# Shaping a minibinder for a DUF302 protein

Our target is a DUF302 domain-containing protein from Actinomycetes: MAPAPAVSAHLDTTFAEAVTRTVEALRQQGFGVLTEVDMQATLREKAGEHIEDYLILGVCHPALAARALAADRQAGLLLPCHVVIRADDTGVLVEAADPEVLAHALYQPDLDPVAAETHRLLVAALTDLRHPTTAAS

We start from this 78-residue minibinder: RSLLEPHRENYDLLIEVFEKEVKKHPDDKEAKEALAELKRLAKEALEALEAGDLDRFDEAHMRIFRAIMDFFESKKNQ

A model of the two together, with the target as the first chain:
């Protein structure tokens, strides 16, 4: 079953290594990190709740963000792109929101080209994350 | 160094978007100021990448994003 709302990768690494590699992969595709929310720490500190390692990144590709806003000012509801990195039973799951699914929800077909390009770059980043360039055979 | 090329290309495209807008409204001082600021921030971001200073890059990148948001917010009133 394809995960319709997300582009994903699963890593067999430590959480810290997964975060580092995810940020590196996104930077290779022209994204930069704008925001970080450590949800585990936030929920522990603000609500006394314990959850798994859970980090939310807000990332931006500047040229694509500008194209999106030029096409529809409501595109700001989708910016920055969110990438969730969280521990699970077998490693670390990395998920990026599928920008084509999100843009479709706004009912603005003028966003389709920029959403498709953004989606392609996120797929490239997460594919590289699964299969790093220095991987041994 | 591998980071420099994709970001340089992206900033060139971003600057082109702003240049088109400035050209449409040659008396818009705020648009001209936004373009100048964007060029400074893009230069800062690329210099940070060349230096391997990713914290400095992230800070410049955040300011670029804010510049984009401010630019398009000001345009909705015109």
């Amino acid at each position: 079953m394809a995960p319709a709302p997300a582009v994903s990768a699963h890593l067999d690494t430590t959480f810290a290594e997964a975060v580092t590699r995810t940020v590196e992969a996104l930077r290779q595709q022209g994204f930069g990190v704008l925001t970080e929310v450590d949800m585990q720490a936030t929920l522990r500190e603000k609500a006394g709740e314990h959850i798994e390692d859970y980090l939310i990144l807000g990332v931006c590709h500047p040229a694509l963000a500008a194209r999106a806003l030029a096409a529809d000012r409501q595109a700001g509801l989708l910016l920055p792109c969110h990438v969730v990195i969280r521990a699970d039973d077998t490693g670390v799951l990395v998920e990026a929101a599928d920008p084509e699914v999100l843009a479709h929800a706004l009912y603005q077909p003028d966003l389709d080209p920029v959403a498709a390009e953004t989606h392609r770059l996120l797929v490239a980043a997460l594919t590289d994350l699964r299969h790093p360039t220095t991987a041994a055979s | 160094r591998s980071l420099l090329e994709p970001h340089r290309e992206n900033y060139d495209l971003l600057i082109e978007v702003f240049e088109k807008e400035v050209k449409k409204h040659p008396d818009d001082k705020e648009a001209k100021e936004a373009l100048a600021e964007l060029k400074r921030l893009a230069k800062e971001a690329l210099e940070a990448l060349e230096a391997g200073d990713l914290d400095r890059f992230d800070e410049a990148h955040m300011r670029i994003f804010r510049a984009i948001m401010d630019f398009f917010e000001s345009k909705k009133n015109q």

Let's look at the site. The target offers Arg27 and Gln28 on a helix, Gly32, Leu34 and Cys60 on strands, and a helical stretch from Pro62 through Ala70. The binder meets this surface with its first and third helices. Both chains have a His61, so keep the two apart.

Every structure and binding effect here comes from prediction, not from measurement. Each trial mutates the best binder so far, which we call the template.

## 1. L3P+L54I

Leu3, in the binder's first helix, rests against target Arg27 and Gln28, while Leu54, in the third, also meets that arginine. Predicted affinity falls, and the model finds no reliable binding arrangement. Proline and isoleucine may suit these helices less well than leucine, but we cannot separate their effects.

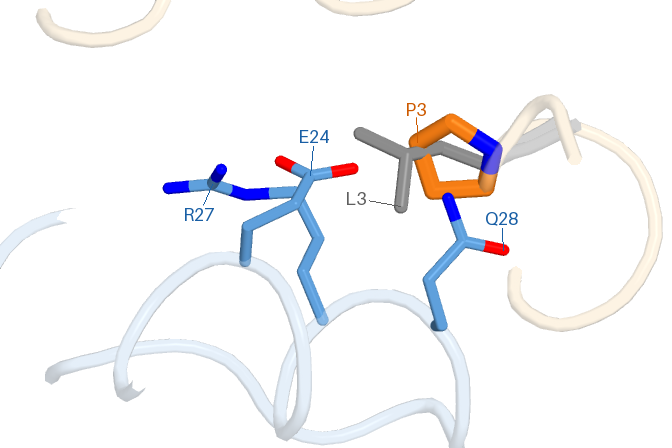
L3P near target Glu24, Arg27 and Gln28, with the old side chain gray, the new one orange and target residues blue. Throughout, dashed lines are the polar contacts of just the one model drawn; the text goes by what most predictions agree on, which may be fewer bonds.

## 2. H61F

The binder's His61, in the third helix, hydrogen-bonds to the backbone of target Gly32 and Cys60 and lies against Gly32 and Pro62. Predicted affinity is about unchanged, so we keep the template. Phenylalanine contacts target Phe31, Gly32, Leu34, Cys60 and Pro62. Elsewhere, binder Asn10 gains a hydrogen bond to the target's Gly30 backbone, and binder Phe65 loses target Leu79. Broader packing may offset the histidine's lost bonds.

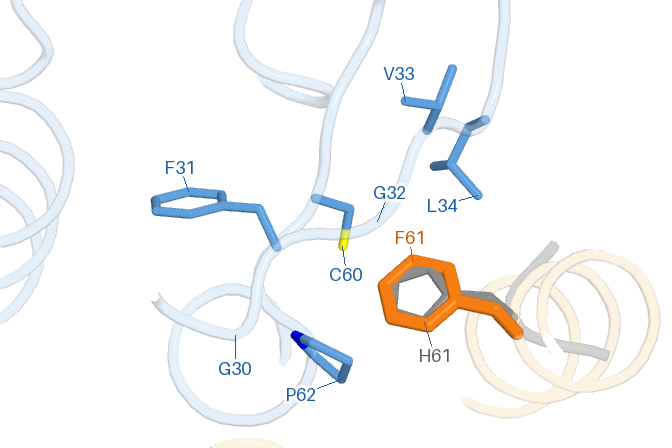
H61F beside target Phe31, Gly32, Leu34, Cys60 and Pro62.

## 3. N10Y+F65L

Asn10, in the first helix, hydrogen-bonds to target His61, and Phe65, in the third, covers target Leu34, Cys60 and Leu79. By the model, this variant is far less likely to bind, and its placement is uncertain. Tyrosine may be too bulky, or leucine too small for that hydrophobic patch.

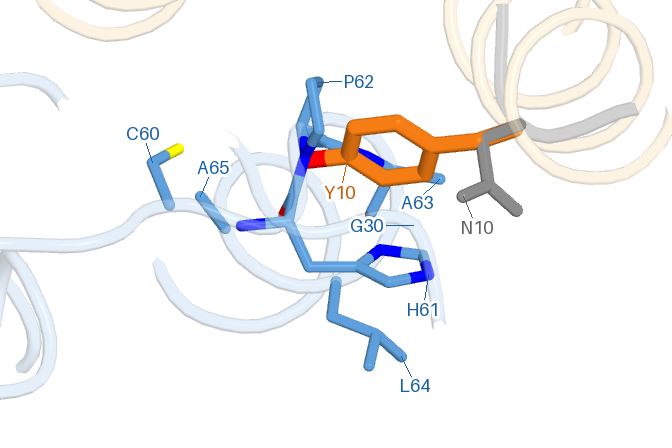
N10Y, overlaid on the template's pose, near target Gly30, His61, Pro62 and Ala63.

## 4. D58L+F72Y

On the third helix, Asp58 forms a salt bridge with target Arg27. Phe72 lies against target Ala66, Leu69, Ala70 and Arg73, with its backbone hydrogen-bonded to that last residue. The pair scores far below the template, and no dependable complex emerges. Leucine cannot pair with a positive charge, a plausible cost, though the tyrosine may contribute too.

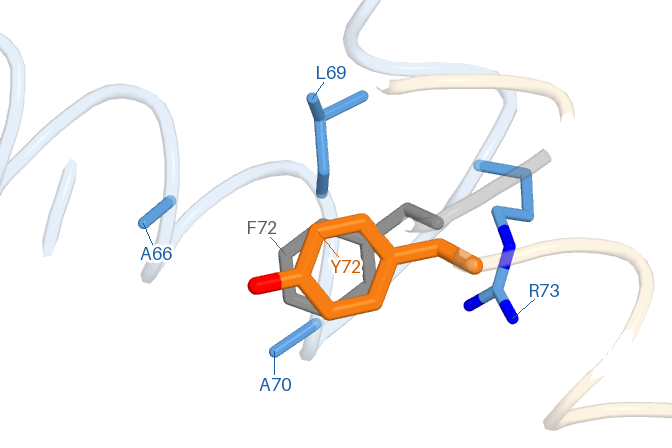
F72Y with target Ala66, Leu69, Ala70 and Arg73.

## 5. N10E+M62W

Here we change Asn10, the partner of target His61, along with Met62, which reaches from the third helix to target Leu34. The combination is computed to be unfavorable. With no trustworthy structure, we can only suspect that a new charge or a large, rigid ring fits poorly.

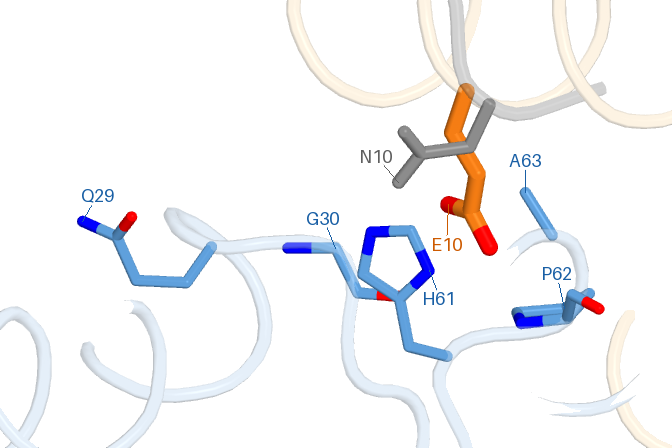
N10E near target Gly30, His61, Pro62 and Ala63.

## 6. L13F+F72W

Leu13, in the first helix, only grazes target Ala63, whereas Phe72 sits against target Ala66, Leu69, Ala70 and Arg73. Predicted affinity drops sharply, and the model cannot place the binder with confidence. Both side chains grow, so crowding at either position is possible.

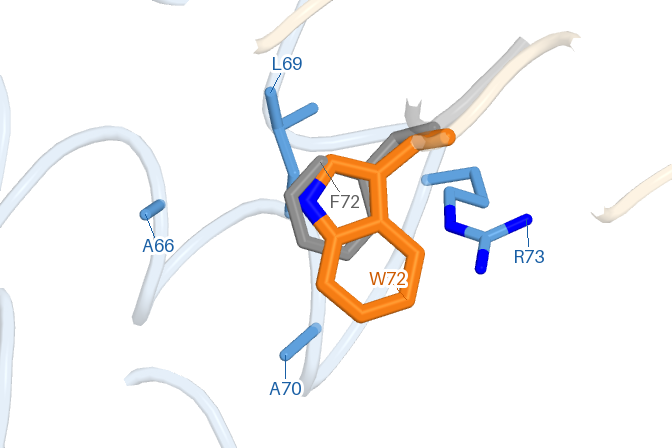
F72W beside target Ala66, Leu69, Ala70 and Arg73.

## 7. L54F+F72Y

Leu54 leans on target Arg27, and Phe72 on the patch around target Leu69. This variant scores below the template. Yet both new residues keep the old contacts, binder Phe65 and Met69 pick up target Ala65 and Leu69 respectively, and binder Asn10 bonds to the target's Gly30 backbone. The contacts do not explain the decline.

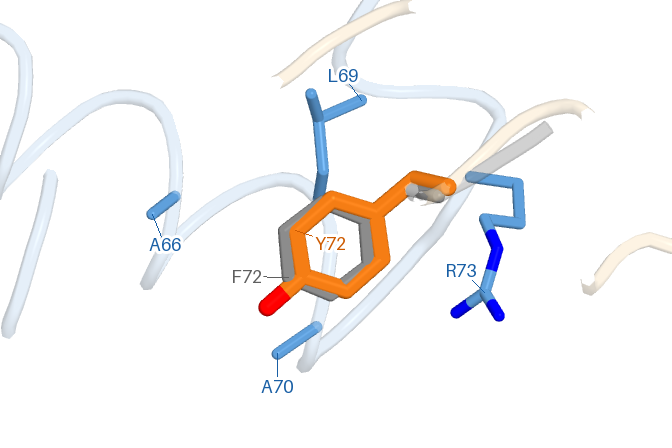
F72Y among target Ala66, Leu69, Ala70 and Arg73.

## 8. M62R+I68Y

Met62 touches target Leu34, and Ile68, further along the third helix, fits against target Pro62 and Ala66. These mutations are computed to be strongly unfavorable, leaving the binding geometry unresolved. Both original contacts are nonpolar, so either the charge or the bulky ring could disturb them.

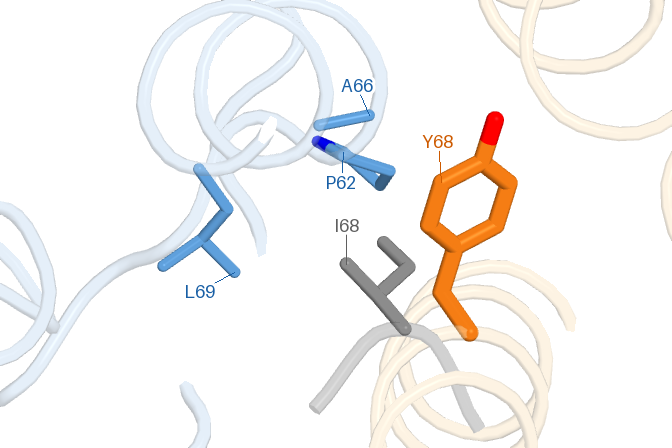
I68Y with target Pro62, Ala66 and Leu69.

## 9. H61N

We return to the binder's His61 and its hydrogen bonds to the backbone of target Gly32 and Cys60. Predicted affinity rises, and this variant becomes the template. Asparagine gives up both bonds and only brushes target Gly32, Leu34 and Pro62. Binder Asn10 gains a bond to the target's Gly30 backbone, but that also appears with H61F, which brings no gain. The contacts offer no clear explanation.

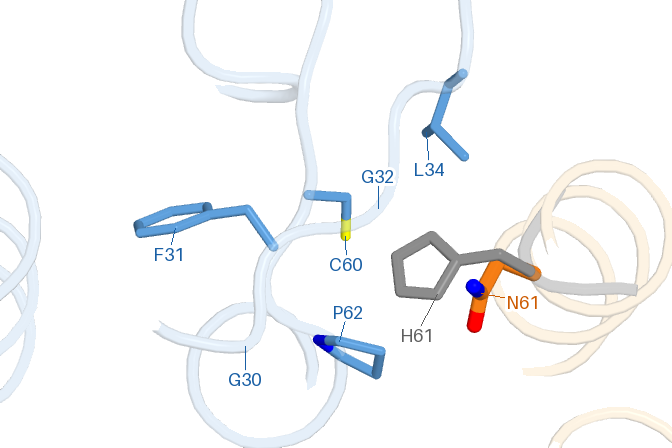
H61N near target Gly32, Leu34, Cys60 and Pro62.

## 10. L3V

Now Leu3, which rests on target Arg27 and Gln28, changes by itself. The result is far less likely to bind, by the model, and has no convincing docked position. Valine is shorter and less comfortable in a helix, so leucine's reach or helical preference probably matters. That would also fit the earlier proline variant.

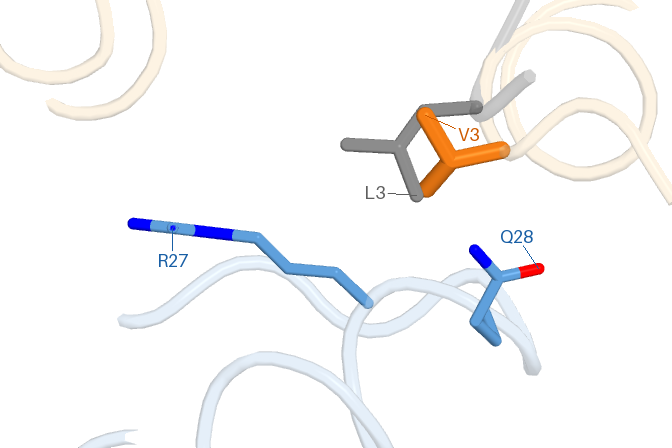
L3V beside target Arg27 and Gln28.

## 11. L54V+F65I

Leu54 contacts target Arg27, while Phe65 spans target Leu34, Cys60 and Leu79. Predicted affinity falls steeply, with no reliable complex to inspect. Both replacements are smaller and branch near the backbone, so either might leave a gap or strain the third helix.

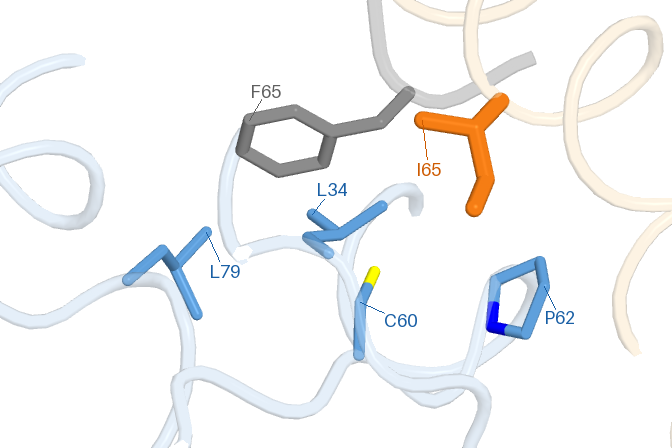
F65I with target Leu34, Cys60, Pro62 and Leu79.

## 12. P6V+N61H

In this template, Pro6 in the first helix just skims target Gln28, and Asn61 lightly touches target Gly32, Leu34 and Pro62. The pair scores above the template and replaces it. Val6 makes glancing contacts with target Arg27 through Gly30. The restored histidine recovers its bonds to the target backbone, while binder Asn10 loses its bond to target Gly30.

Notice that only P6V now separates us from the start, so valine accounts for the gain over that design. Removing proline may let the first helix settle more naturally.

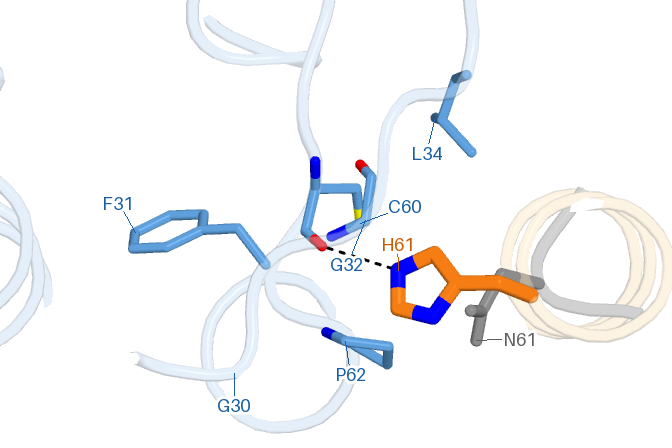
N61H near target Gly32, Leu34, Cys60 and Pro62.

## 13. N10S+L14A

Asn10 hydrogen-bonds to target His61, and Leu14, a turn along the same helix, sits on target Pro62 and Ala63. The model finds this variant more likely to bind, and we carry both mutations forward. Ser10 keeps the bond to target His61 and adds one to the Ala63 backbone, while Ala14 still touches target Pro62.

Binder Val6, Tyr11 and Leu13 now settle against target Gln29, Pro62 and Ala63, respectively. Smaller side chains may let the helix approach more closely, although neither mutation can take the credit alone.

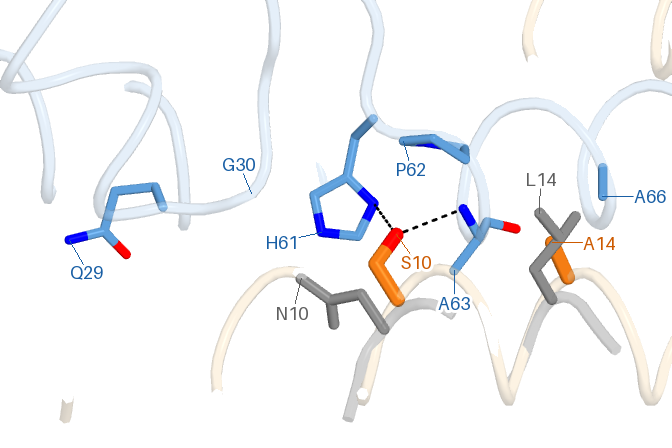
N10S+L14A with target Gln29, His61, Pro62 and Ala63.

## 14. F65R

Phe65 now covers target Leu34, Cys60, Leu79 and Pro80. Arginine here is computed to be highly unfavorable. It loses target Leu79 while keeping the other partners. The likely cost is a charge on a hydrophobic patch, in place of a flat ring that fits it.

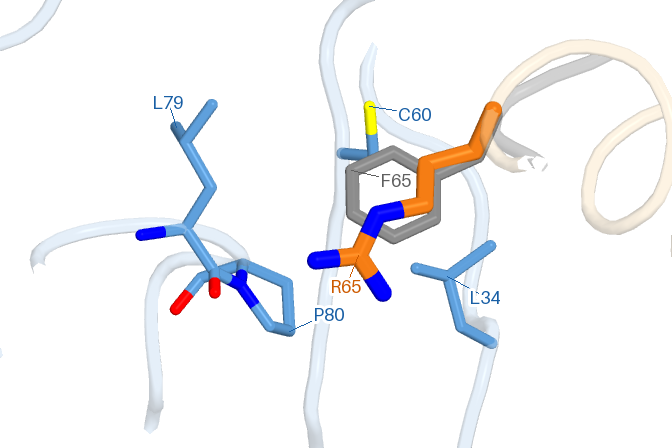
F65R among target Leu34, Cys60, Leu79 and Pro80.

## 15. Y11Q+F65H

Tyr11, in the first helix, lies against target Pro62, and Phe65 against target Leu34, Cys60, Leu79 and Pro80. Predicted affinity falls. Gln11 makes no consistent contact, His65 retains only target Leu34 and Cys60, and binder Met62 loses target Leu34. Smaller, more polar residues seem to thin the packing, though their shares are unknown.

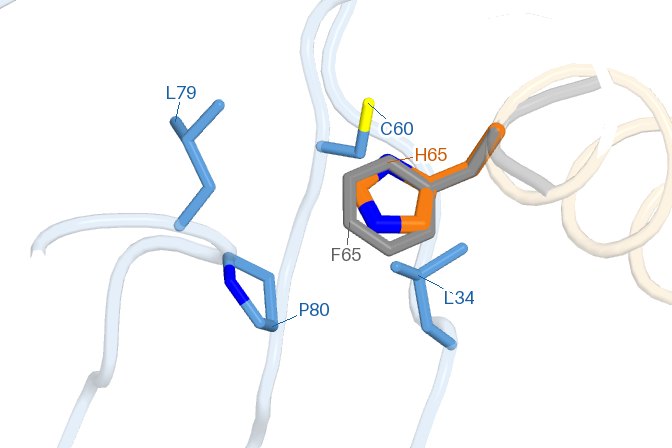
F65H beside target Leu34, Cys60, Leu79 and Pro80.

## 16. I68R

Ile68 nestles against target Pro62 and Ala66. With arginine, the design scores far below the template, and the model settles on no credible arrangement. Together with the earlier tyrosine variant, this suggests a spot suited to a compact, nonpolar side chain.

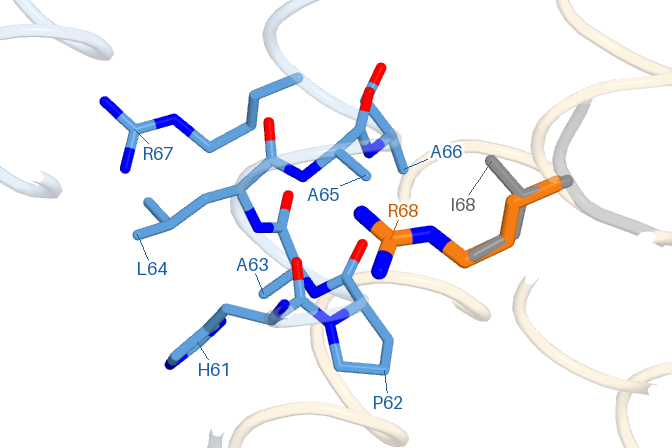
I68R, overlaid on the template's pose, near target Pro62, Ala66 and Arg67.

## 17. F72Y

In this template, Phe72 contacts target Leu69, Ala70 and Arg73, and its backbone bonds to that arginine. Tyrosine alone makes the design less likely to bind, by the model. All those contacts persist, so they do not tell us why. Perhaps the added hydroxyl gives up water without finding a partner, which would fit both earlier variants carrying it.

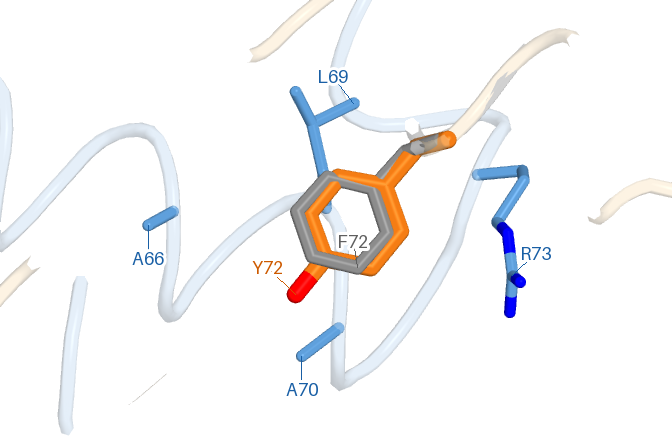
F72Y near target Ala66, Leu69, Ala70 and Arg73.

## What this target wants

The best design carries P6V+N10S+L14A, with histidine back at position 61. It scores far above the start, and its interface is predicted with confidence.

Here is its sequence: RSLLEVHRESYDLAIEVFEKEVKKHPDDKEAKEALAELKRLAKEALEALEAGDLDRFDEAHMRIFRAIMDFFESKKNQ

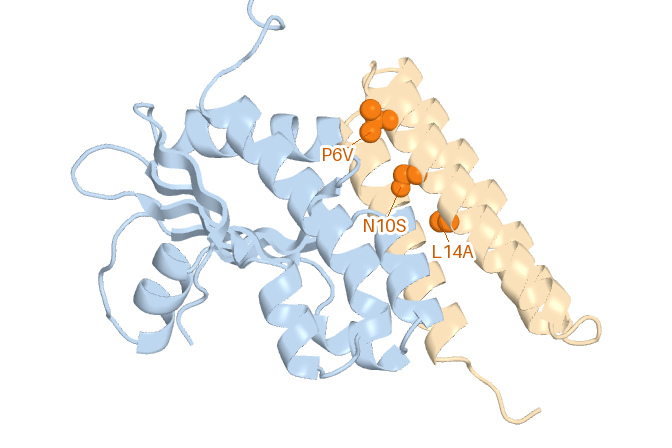
The final complex, with the target pale blue, the binder pale orange and side chains that differ from the start as orange spheres.

So what do the predictions favor? On the binder's first helix, they favor leucine at 3 against target Arg27 and Gln28, and valine over proline at 6. They also favor the small pair Ser10 and Ala14 facing target His61, Pro62 and Ala63, with binder Tyr11 and Leu13 packing alongside.

On the third helix, they favor a hydrophobic face: Met62 on target Leu34, Ile64 and Ile68 on target Pro62, Phe65 across target Leu34, Cys60, Leu79 and Pro80, and Phe72 by target Leu69. Binder Leu54 and Asp58 supply packing and a salt bridge at target Arg27, though neither is tested alone. Position 61 is more forgiving, accepting histidine, asparagine or phenylalanine.

The clearest things to avoid are valine at 3, arginine at 65 or 68, and tyrosine at 72. Overall, the predictions favor a close-fitting first helix beside a third whose hydrophobic contacts stay intact.